# Reading a nanobody interface on a URI domain endonuclease

The surface covered by our nanobody ran across a strand of the target, out to the neighboring helices and on to a loop near the end of the chain. It mixed acidic and basic side chains with patches of leucine and aromatic rings. The target was a predicted endonuclease containing a URI domain, from the FCB group of bacteria.

Target sequence: MESSYVYILTNKLHTVLYVGVTTSLSRRMKEHAAGQSAFTRRYNVHKLIYAEEYRDVRDAIAREKQIKSWSRKRKIGLIDSQNSLWKDLSDGFV

Starting nanobody: QVQLVESGGGSAQPGGSLRLSCAVSGSTSISNNMGWFRQAPGKQRELVARINSVFNRTNYADSVKGRFTISRDNGWNTVYLQSNSLKPEDSAVYYCNVILPPPDSPSQESYWGQGTQVTVSS

Predicted starting complex, target first:
């Protein structure tokens, strides 16, 4: 059974936060790095800084919508609770 | 509500092995940060092993390196500690720890098991 992931990307300067959901985080990260999403390509948003794992994709989608609705401050609080140094996490999923 | 169920503790002879497991229920998310701590009488609780899959890292206390292996089930909320070459100084209460995002929470939070006793005869 494949897991579903809710994830957050940022740009080099940490000024943009992008929230997404996927059933294959490694493939999604490769697609973002290759510029296959217009938003992440335009704003150079490729650094993976947060991830949550779910068995049921419906739970992941609900969480993604919830996080998207939050202020930037709340999103940063969540990121800091897992990854306070904002290290790029993509190596853990390739 | 989140519940941690520990198992696999007990008695062993020096040089023996035990496999501890900790199953997490009551969470919609799967923890990516799970660990084992232990506390012997009169001592502070200490980290034994931690697996953090978002950082692709495992960490071990120096006293257990090469003897203990932490792992988690793929796609399940369960963490294991394979404890080989046991010594009397490994005797302690072992506690499972997991980190999960509670529903509608802007932070990940820590949850602890009740503990399971490991006793290695001298």
């Amino acid at each position: 059974m494949e897991s579903s992931y809710v994830y957050i990307l940022t740009n080099k300067l940490h000024t943009v936060l992008y929230v997404g959901v996927t059933t294959s985080l490694s493939r999604r990260m490769k697609e973002h790095a290759a510029g296959q999403s217009a938003f992440t390509r335009r704003y150079n948003v490729h650094k993976l800084i947060y991830a949550e794992e779910y068995r049921d994709v419906r739970d992941a989608i609900a969480r993604e919508k919830q996080i998207k609705s939050w202020s930037r401050k709340r999103k940063i609080g969540l990121i800091d609770s897992q990854n306070s140094l904002w290290k790029d996490l993509s190596d853990g999923f390739v | 509500q989140v519940q941690l169920v520990e198992s696999g503790g007990g008695s062993a002879q020096p040089g023996g092995s035990l496999r501890l497991s900790c199953a997490v229920s009551g969470s919609t998310s799967i923890s990516n940060n799970m660990g084992w701590f232990r506390q012997a009488p009169g001592k502070q609780r200490e980290l034994v092993a931690r697996i953090n899959s978002v950082f692709n890292r495992t960490n071990y206390a120096d006293s257990v390196k090469g003897r203990f292996t932490i792992s988690r089930d793929n796609g399940w909320n369960t963490v294991y500690l394979q404890s080989n070459s046991l010594k009397p100084e490994d005797s302690a209460v072992y506690y499972c720890n997991v980190i999960l995002p509670p529903p509608d929470s802007p932070s990940q939070e820590s949850y602890w098991g009740q503990g399971t006793q490991v006793t290695v005869s001298s």

Numbering ran sequentially along each chain, without an antibody scheme. Every structure and every change in binding came from a model's prediction, and nothing was measured.

At the outset, the binder's CDR1 lay along target residues Glu53 to Arg55, CDR2 covered Leu89, and CDR3 reached the helices carrying Arg63 and Leu78. All swaps were made in the binder, each set on the best version so far, which we will call the working design.

## Design 1

We begin with Asn56 to Val, Ser105 to Lys and Pro106 to Ser. Computed binding went down. The new residues kept their predecessors' contacts, but binder Asn32 lost its hydrogen bond to target Glu53. Removing proline may have loosened CDR3, though the contacts did not single out a cause.

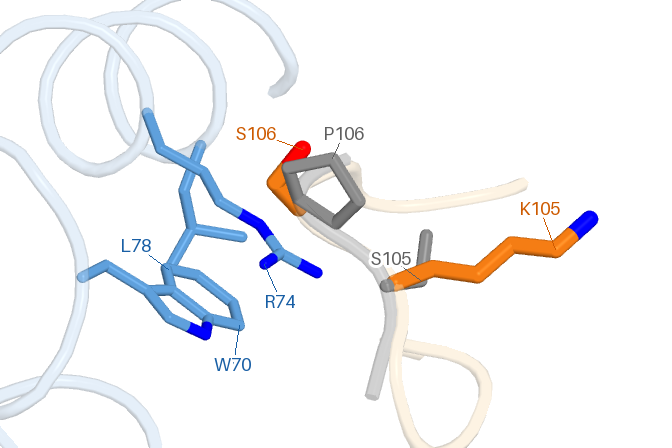
Pro106 to Ser and Ser105 to Lys near target Trp70, Arg74 and Leu78, with old side chains gray, new ones orange and target residues blue. These views use one predicted model apiece and draw its polar contacts as dashes; a bond that most other predictions lack is treated as absent in the text.

## Design 2

With Ile30 to Thr, Pro101 to Asp and Pro106 to Ala, computed binding fell sharply, and no reliable complex emerged. Pro101 had rested against target Glu52, so an aspartate there may have brought like charges together.

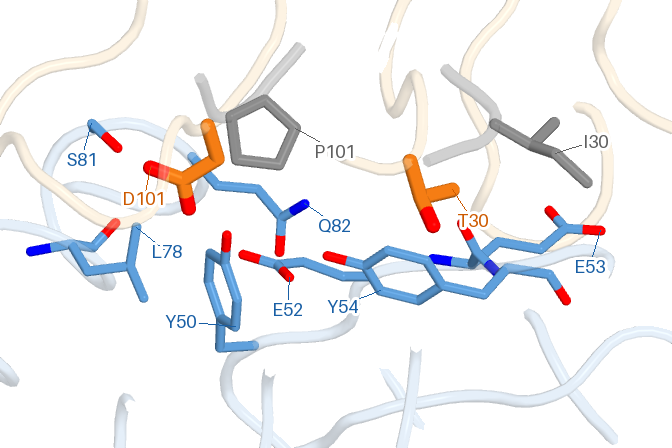
Pro101 to Asp and Ile30 to Thr, laid onto the earlier pose near target Glu52, Glu53 and Tyr54.

## Design 3

Val54 to Gly, Ser105 to Ala and Pro106 to Tyr sent computed binding far down. Glycine gave up valine's packing against target Gln82 and Leu89. CDR3 shifted, with Ala105 taking proline's place against target Trp70 and Leu78, which suggested that tyrosine fitted that spot poorly.

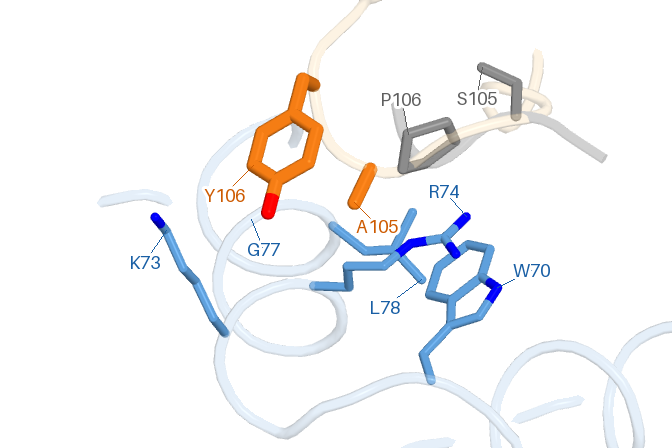
Ser105 to Ala and Pro106 to Tyr near target Trp70, Arg74 and Leu78, with the old binder laid onto the new pose.

## Design 4

Next came Asn32 to Lys, Phe55 to Thr and Pro101 to Gln, and computed binding dropped steeply. The model could not place the binder with confidence. Lysine might seem a natural partner for target Glu53, but binder Arg72 already paired with that carboxylate, perhaps leaving room only for a short, neutral donor.

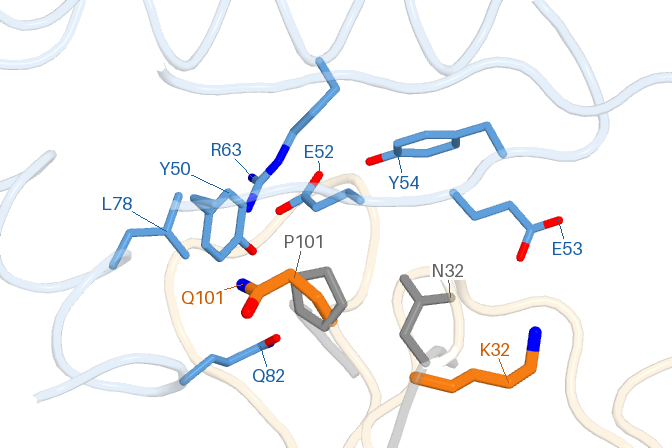
Pro101 to Gln and Asn32 to Lys near target Glu52 and Glu53.

## Design 5

Asn32 to Asp, Asn56 to Thr and Ser107 to Thr also lowered computed binding greatly, leaving the pose uncertain. The latter two positions had only grazed the target. Suspicion therefore fell on Asp32, which replaced a hydrogen bond donor with a negative charge beside target Glu53.

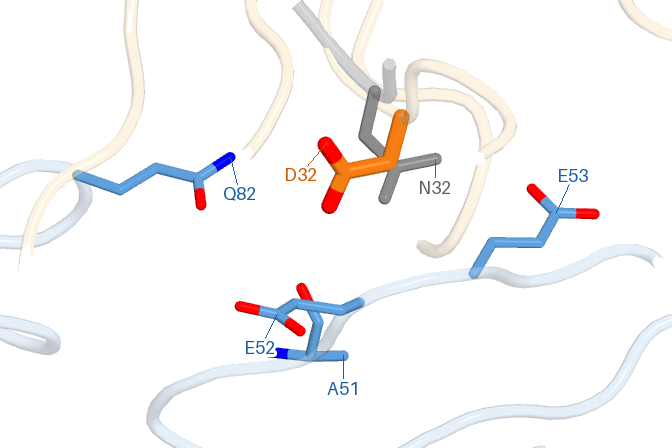
Asn32 to Asp near target Glu52 and Glu53.

## Design 6

After Thr28 to Phe, Phe55 to Trp and Ser105 to Trp, computed binding was much lower. These positions had faced target Tyr54, Leu89 and Arg63, respectively. Larger rings may have crowded the interface, but there was no dependable structure to inspect.

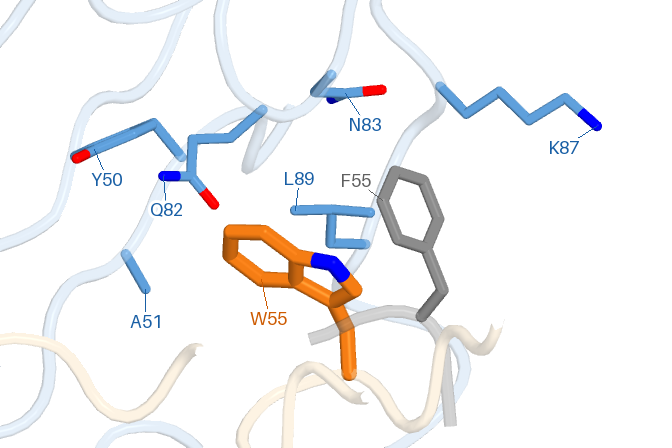
Phe55 to Trp near target Asn83, Lys87 and Leu89.

## Design 7

Ser29 to Glu, Phe55 to Tyr and Pro106 to Ile brought a large fall in computed binding, with no settled pose. Glutamate added charge near an already acidic stretch of the target, while isoleucine removed proline's backbone constraint. Either could have contributed.

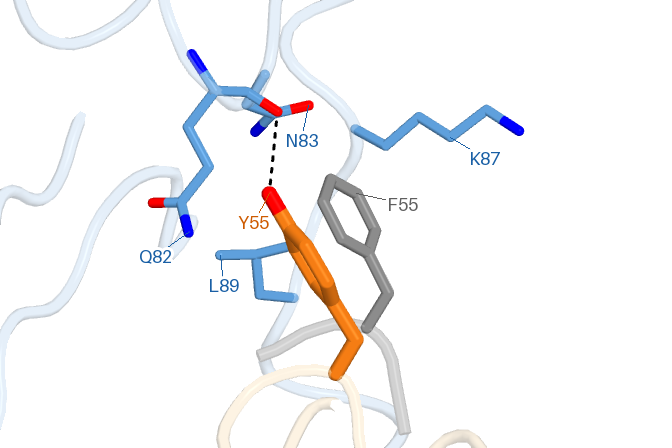
Phe55 to Tyr near target Gln82, Asn83, Lys87 and Leu89.

## Design 8

Under Ile30 to Leu, Phe55 to Asp and Asp104 to Gly, computed binding plunged and the binder's placement became unreliable. Ile30 had bonded backbone to backbone with target Glu53, and leucine, lacking a beta branch, may have supported that extended shape less well. Glycine also removed the side chain that had contacted target Gln66.

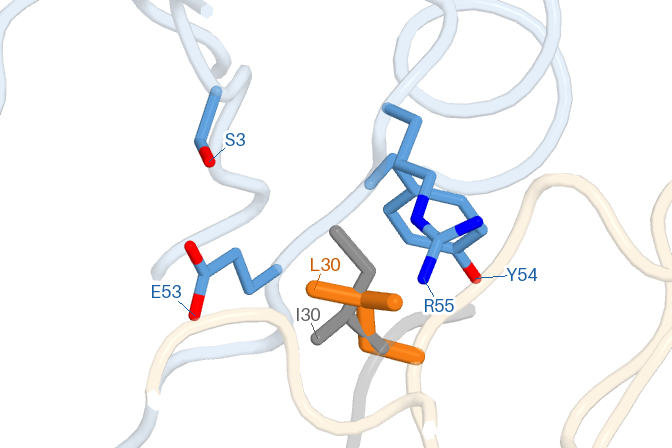
Ile30 to Leu near target Glu53, Tyr54 and Arg55.

## Design 9

Phe55 to Pro, Pro101 to Val and Asp104 to Phe took computed binding a long way down. Pro55 kept target Leu89 but no longer reached Asn83 or Lys87. Val101 still met target Glu52, whereas Phe104 lost the hydrogen bond to Gln66 and found no lasting partner. Binder Asn32 also let go of target Glu53.

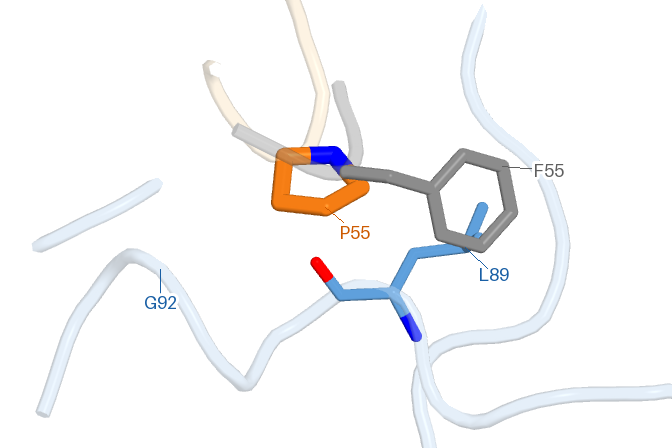
Phe55 to Pro near target Leu89 and Gly92, with the old binder laid onto the new pose.

## Design 10

For Asp104 to Phe, Ser105 to Asn and Gln108 to Lys, computed binding went down heavily, and no trustworthy complex formed. Asp104 and Gln108 had hydrogen bonded to target Gln66 and Tyr50, so CDR3 may have lost its polar anchoring.

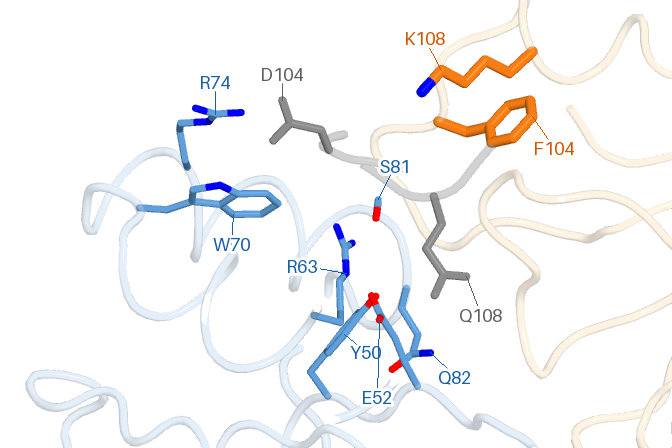
Gln108 to Lys and Asp104 to Phe, laid onto the earlier pose near target Tyr50, Arg63 and Arg74.

## Design 11

With Val54 to Ile, Asn56 to Lys and Ser105 to Tyr, computed binding went up. Isoleucine kept valine's contacts with target Gln82 and Leu89 and reached Ala51 too, plausibly filling a nonpolar space better. Lys56 settled against target Gly92, while Tyr105 only brushed Trp70 and Arg74. No swap could take sole credit, and all three entered the working design.

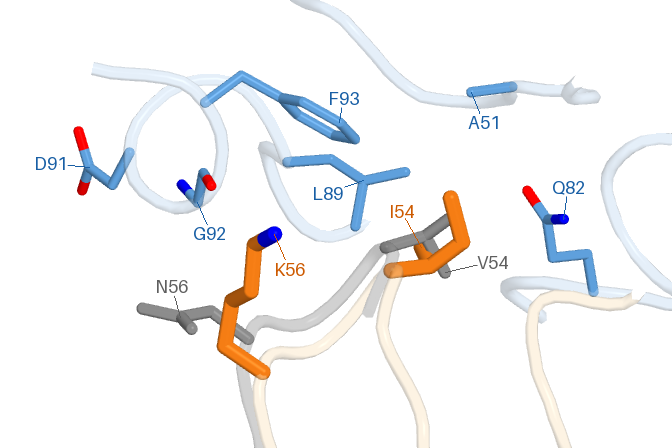
Val54 to Ile and Asn56 to Lys near target Ala51, Gln82, Leu89 and Gly92.

## Design 12

Asp104 to Gly, Tyr105 to Ile and Gln108 to Arg drove computed binding far below the working design's. Gly104 retained a backbone bond to target Arg74, and Arg108 still bonded to Tyr50. However, binder Pro103 lost its bond to target Gln66, and binder Pro106 its packing on Leu78, perhaps reflecting a more mobile loop.

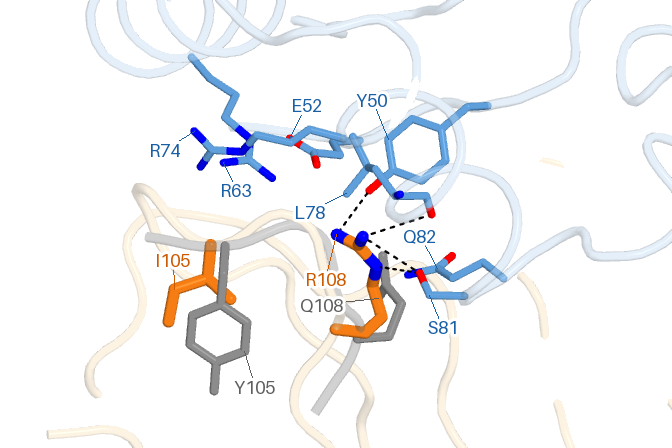
Gln108 to Arg and Tyr105 to Ile near target Tyr50, Arg63 and Gln82.

## Design 13

Asn32 to His, Pro103 to Leu and Gln108 to Tyr cut computed binding severely, leaving no convincing pose. Rings replaced the amides that had bonded to target Glu53 and Tyr50, and may have fitted poorly. Pro103 had probably also helped orient its backbone toward target Arg63 and Gln66.

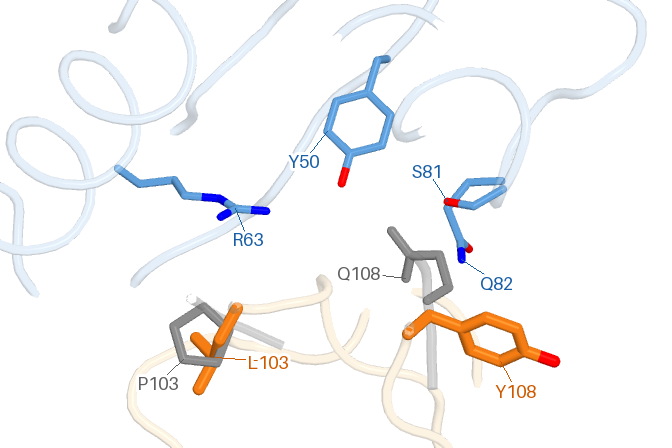
Gln108 to Tyr and Pro103 to Leu near target Tyr50 and Arg63.

## Design 14

Then came Ile30 to Val, Ile54 to Met and Pro106 to Leu, and computed binding fell a great deal. Val30 kept the backbone pairing but lost target Tyr54, and Met54 lost Gln82. Leu106 abandoned proline's patch on target Trp70, Arg74 and Leu78, so being hydrophobic was apparently not enough.

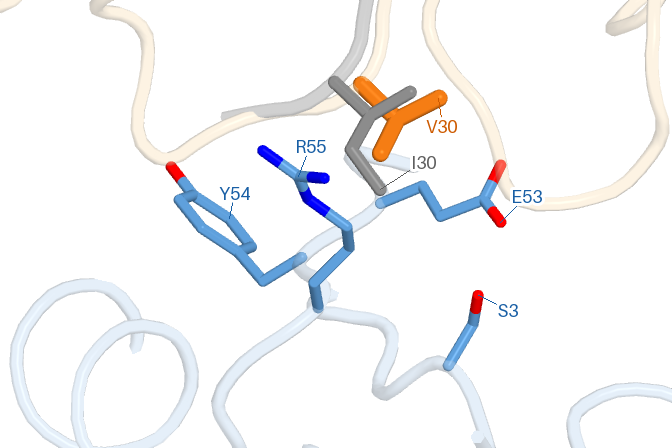
Ile30 to Val near target Glu53, Tyr54 and Arg55.

## Design 15

Phe55 to Gly, Pro106 to Gln and Gln108 to Ser pushed computed binding steeply down. All three new residues made only glancing contact. Serine was presumably too short to bond to target Tyr50, and Gln106 left the patch around Trp70. Across the interface, binder Thr28 and Asn32 lost contacts too.

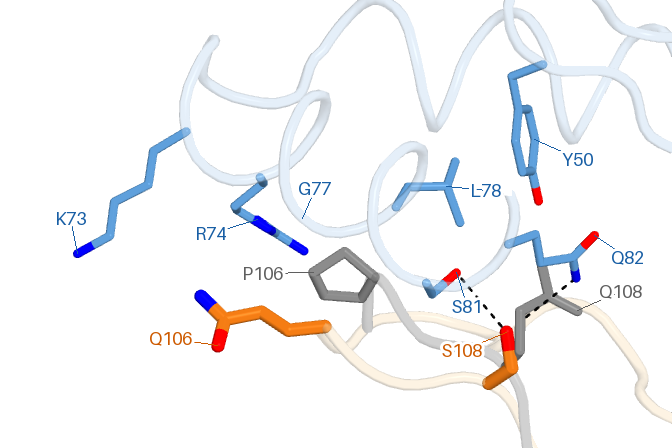
Gln108 to Ser and Pro106 to Gln near target Tyr50, Arg74 and Leu78.

## Design 16

Following Ile54 to Ser, Phe55 to Tyr and Pro103 to Gln, computed binding was far lower. Tyr55 gained hydrogen bonds to target Asn83 and the backbone of Gln82. But Ser54 lost packing on target Ala51 and Gln82, Gln103 lost the backbone bonds to Arg63 and Gln66, and binder Asn32 released Glu53. The new bonds apparently could not compensate.

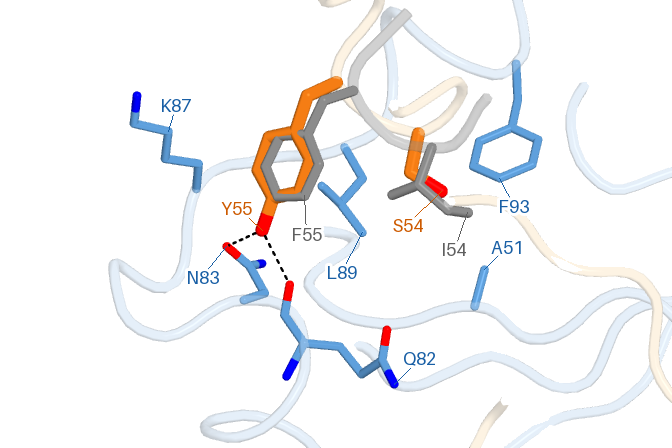
Phe55 to Tyr and Ile54 to Ser near target Gln82, Asn83 and Leu89.

## Design 17

Thr28 to Lys, Ser29 to Ala and Arg57 to His raised computed binding. Lysine preserved threonine's packing against target Tyr54 and Asp59 and added a salt bridge to Asp59, the likeliest source of the gain. Ala29 stayed against target Tyr54, and position 57 had no persistent contact before or after. This became the working design.

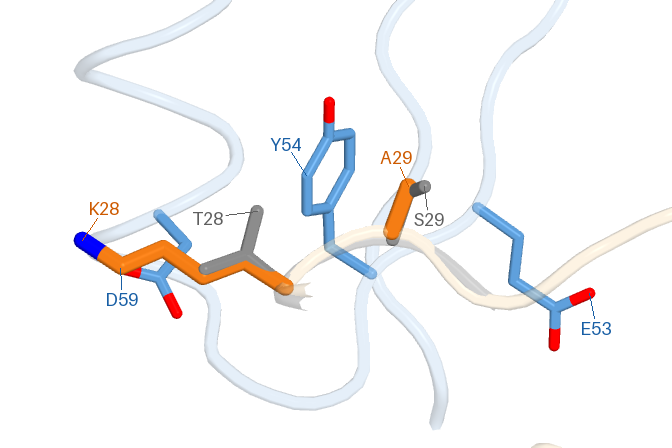
Thr28 to Lys and Ser29 to Ala near target Tyr54 and Asp59.

## Design 18

With Lys28 to Phe, Asp104 to Arg and Tyr105 to Arg, computed binding declined. Phenylalanine kept the packing but gave up the salt bridge to target Asp59. The arginines left their positions' contacts much the same, yet put positive charge near target Arg63 and Arg74, another possible cost.

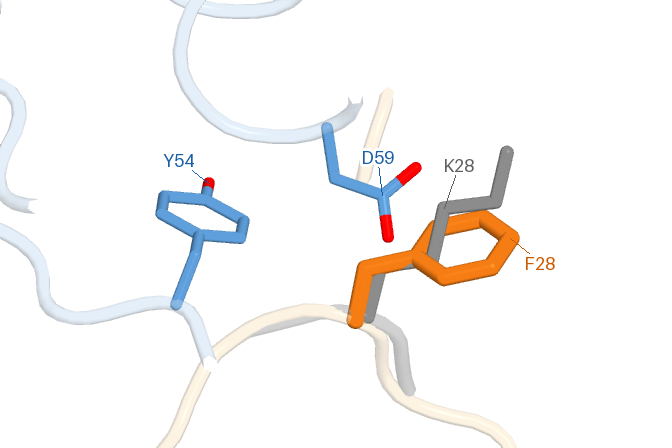
Lys28 to Phe near target Tyr54 and Asp59.

## Design 19

Phe55 to Glu, His57 to Arg and Pro102 to Val moved computed binding up, and all were kept. Glutamate stayed against target Leu89 and turned simple packing on Lys87 into a salt bridge, a plausible reason for the rise. The restored Arg57 had no regular partner, and Val102 only skimmed target Arg63. Nearby, binder Ile54 gained target Tyr5, and binder Lys56 gained Phe93.

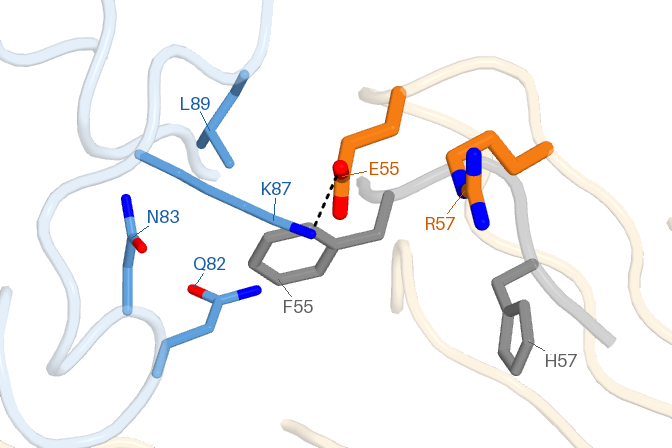
Phe55 to Glu and His57 to Arg, with target Gln82, Asn83, Lys87 and Leu89.

## What the predictions favored

Design 19 was the best overall, with a confidently modelled interface and computed binding far above the start. It carried Thr28 to Lys, Ser29 to Ala, Val54 to Ile, Phe55 to Glu, Asn56 to Lys, Pro102 to Val and Ser105 to Tyr.

Final nanobody: QVQLVESGGGSAQPGGSLRLSCAVSGSKAISNNMGWFRQAPGKQRELVARINSIEKRTNYADSVKGRFTISRDNGWNTVYLQSNSLKPEDSAVYYCNVILPVPDYPSQESYWGQGTQVTVSS

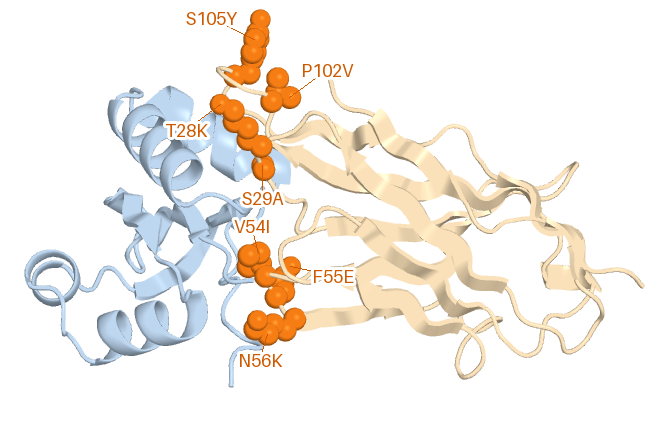
The final complex, with the target pale blue, the binder pale orange and side chains that differ from the start as orange spheres.

Because swaps always came in groups, each preference remained an inference. At the center, the predictions favored binder Ile30 pairing with the backbone of target Glu53, while Asn32 and Arg72 held its carboxylate. Computed binding went down whenever Asn32 was replaced or lost its bond.

In CDR2, they favored a branched hydrophobic side chain at 54, with isoleucine fitting among target Tyr5, Leu25, Ala51 and Leu89. In CDR3, they favored proline at 101 against target Glu52, proline at 103 shaping the loop, and proline at 106 against Trp70, Arg74 and Leu78. Binder Asp104 and Gln108 supplied hydrogen bonds to target Gln66 and Tyr50.

At the edges, the preferred side chains were long and complementary in charge: Lys28 for target Asp59, and Glu55 for target Lys87. The shorter Asp55 had appeared only in a design with much lower computed binding. The changes to avoid were replacing those three prolines, shrinking position 54, disturbing the amides at 32 and 108, and putting acidic residues beside target Glu52 and Glu53.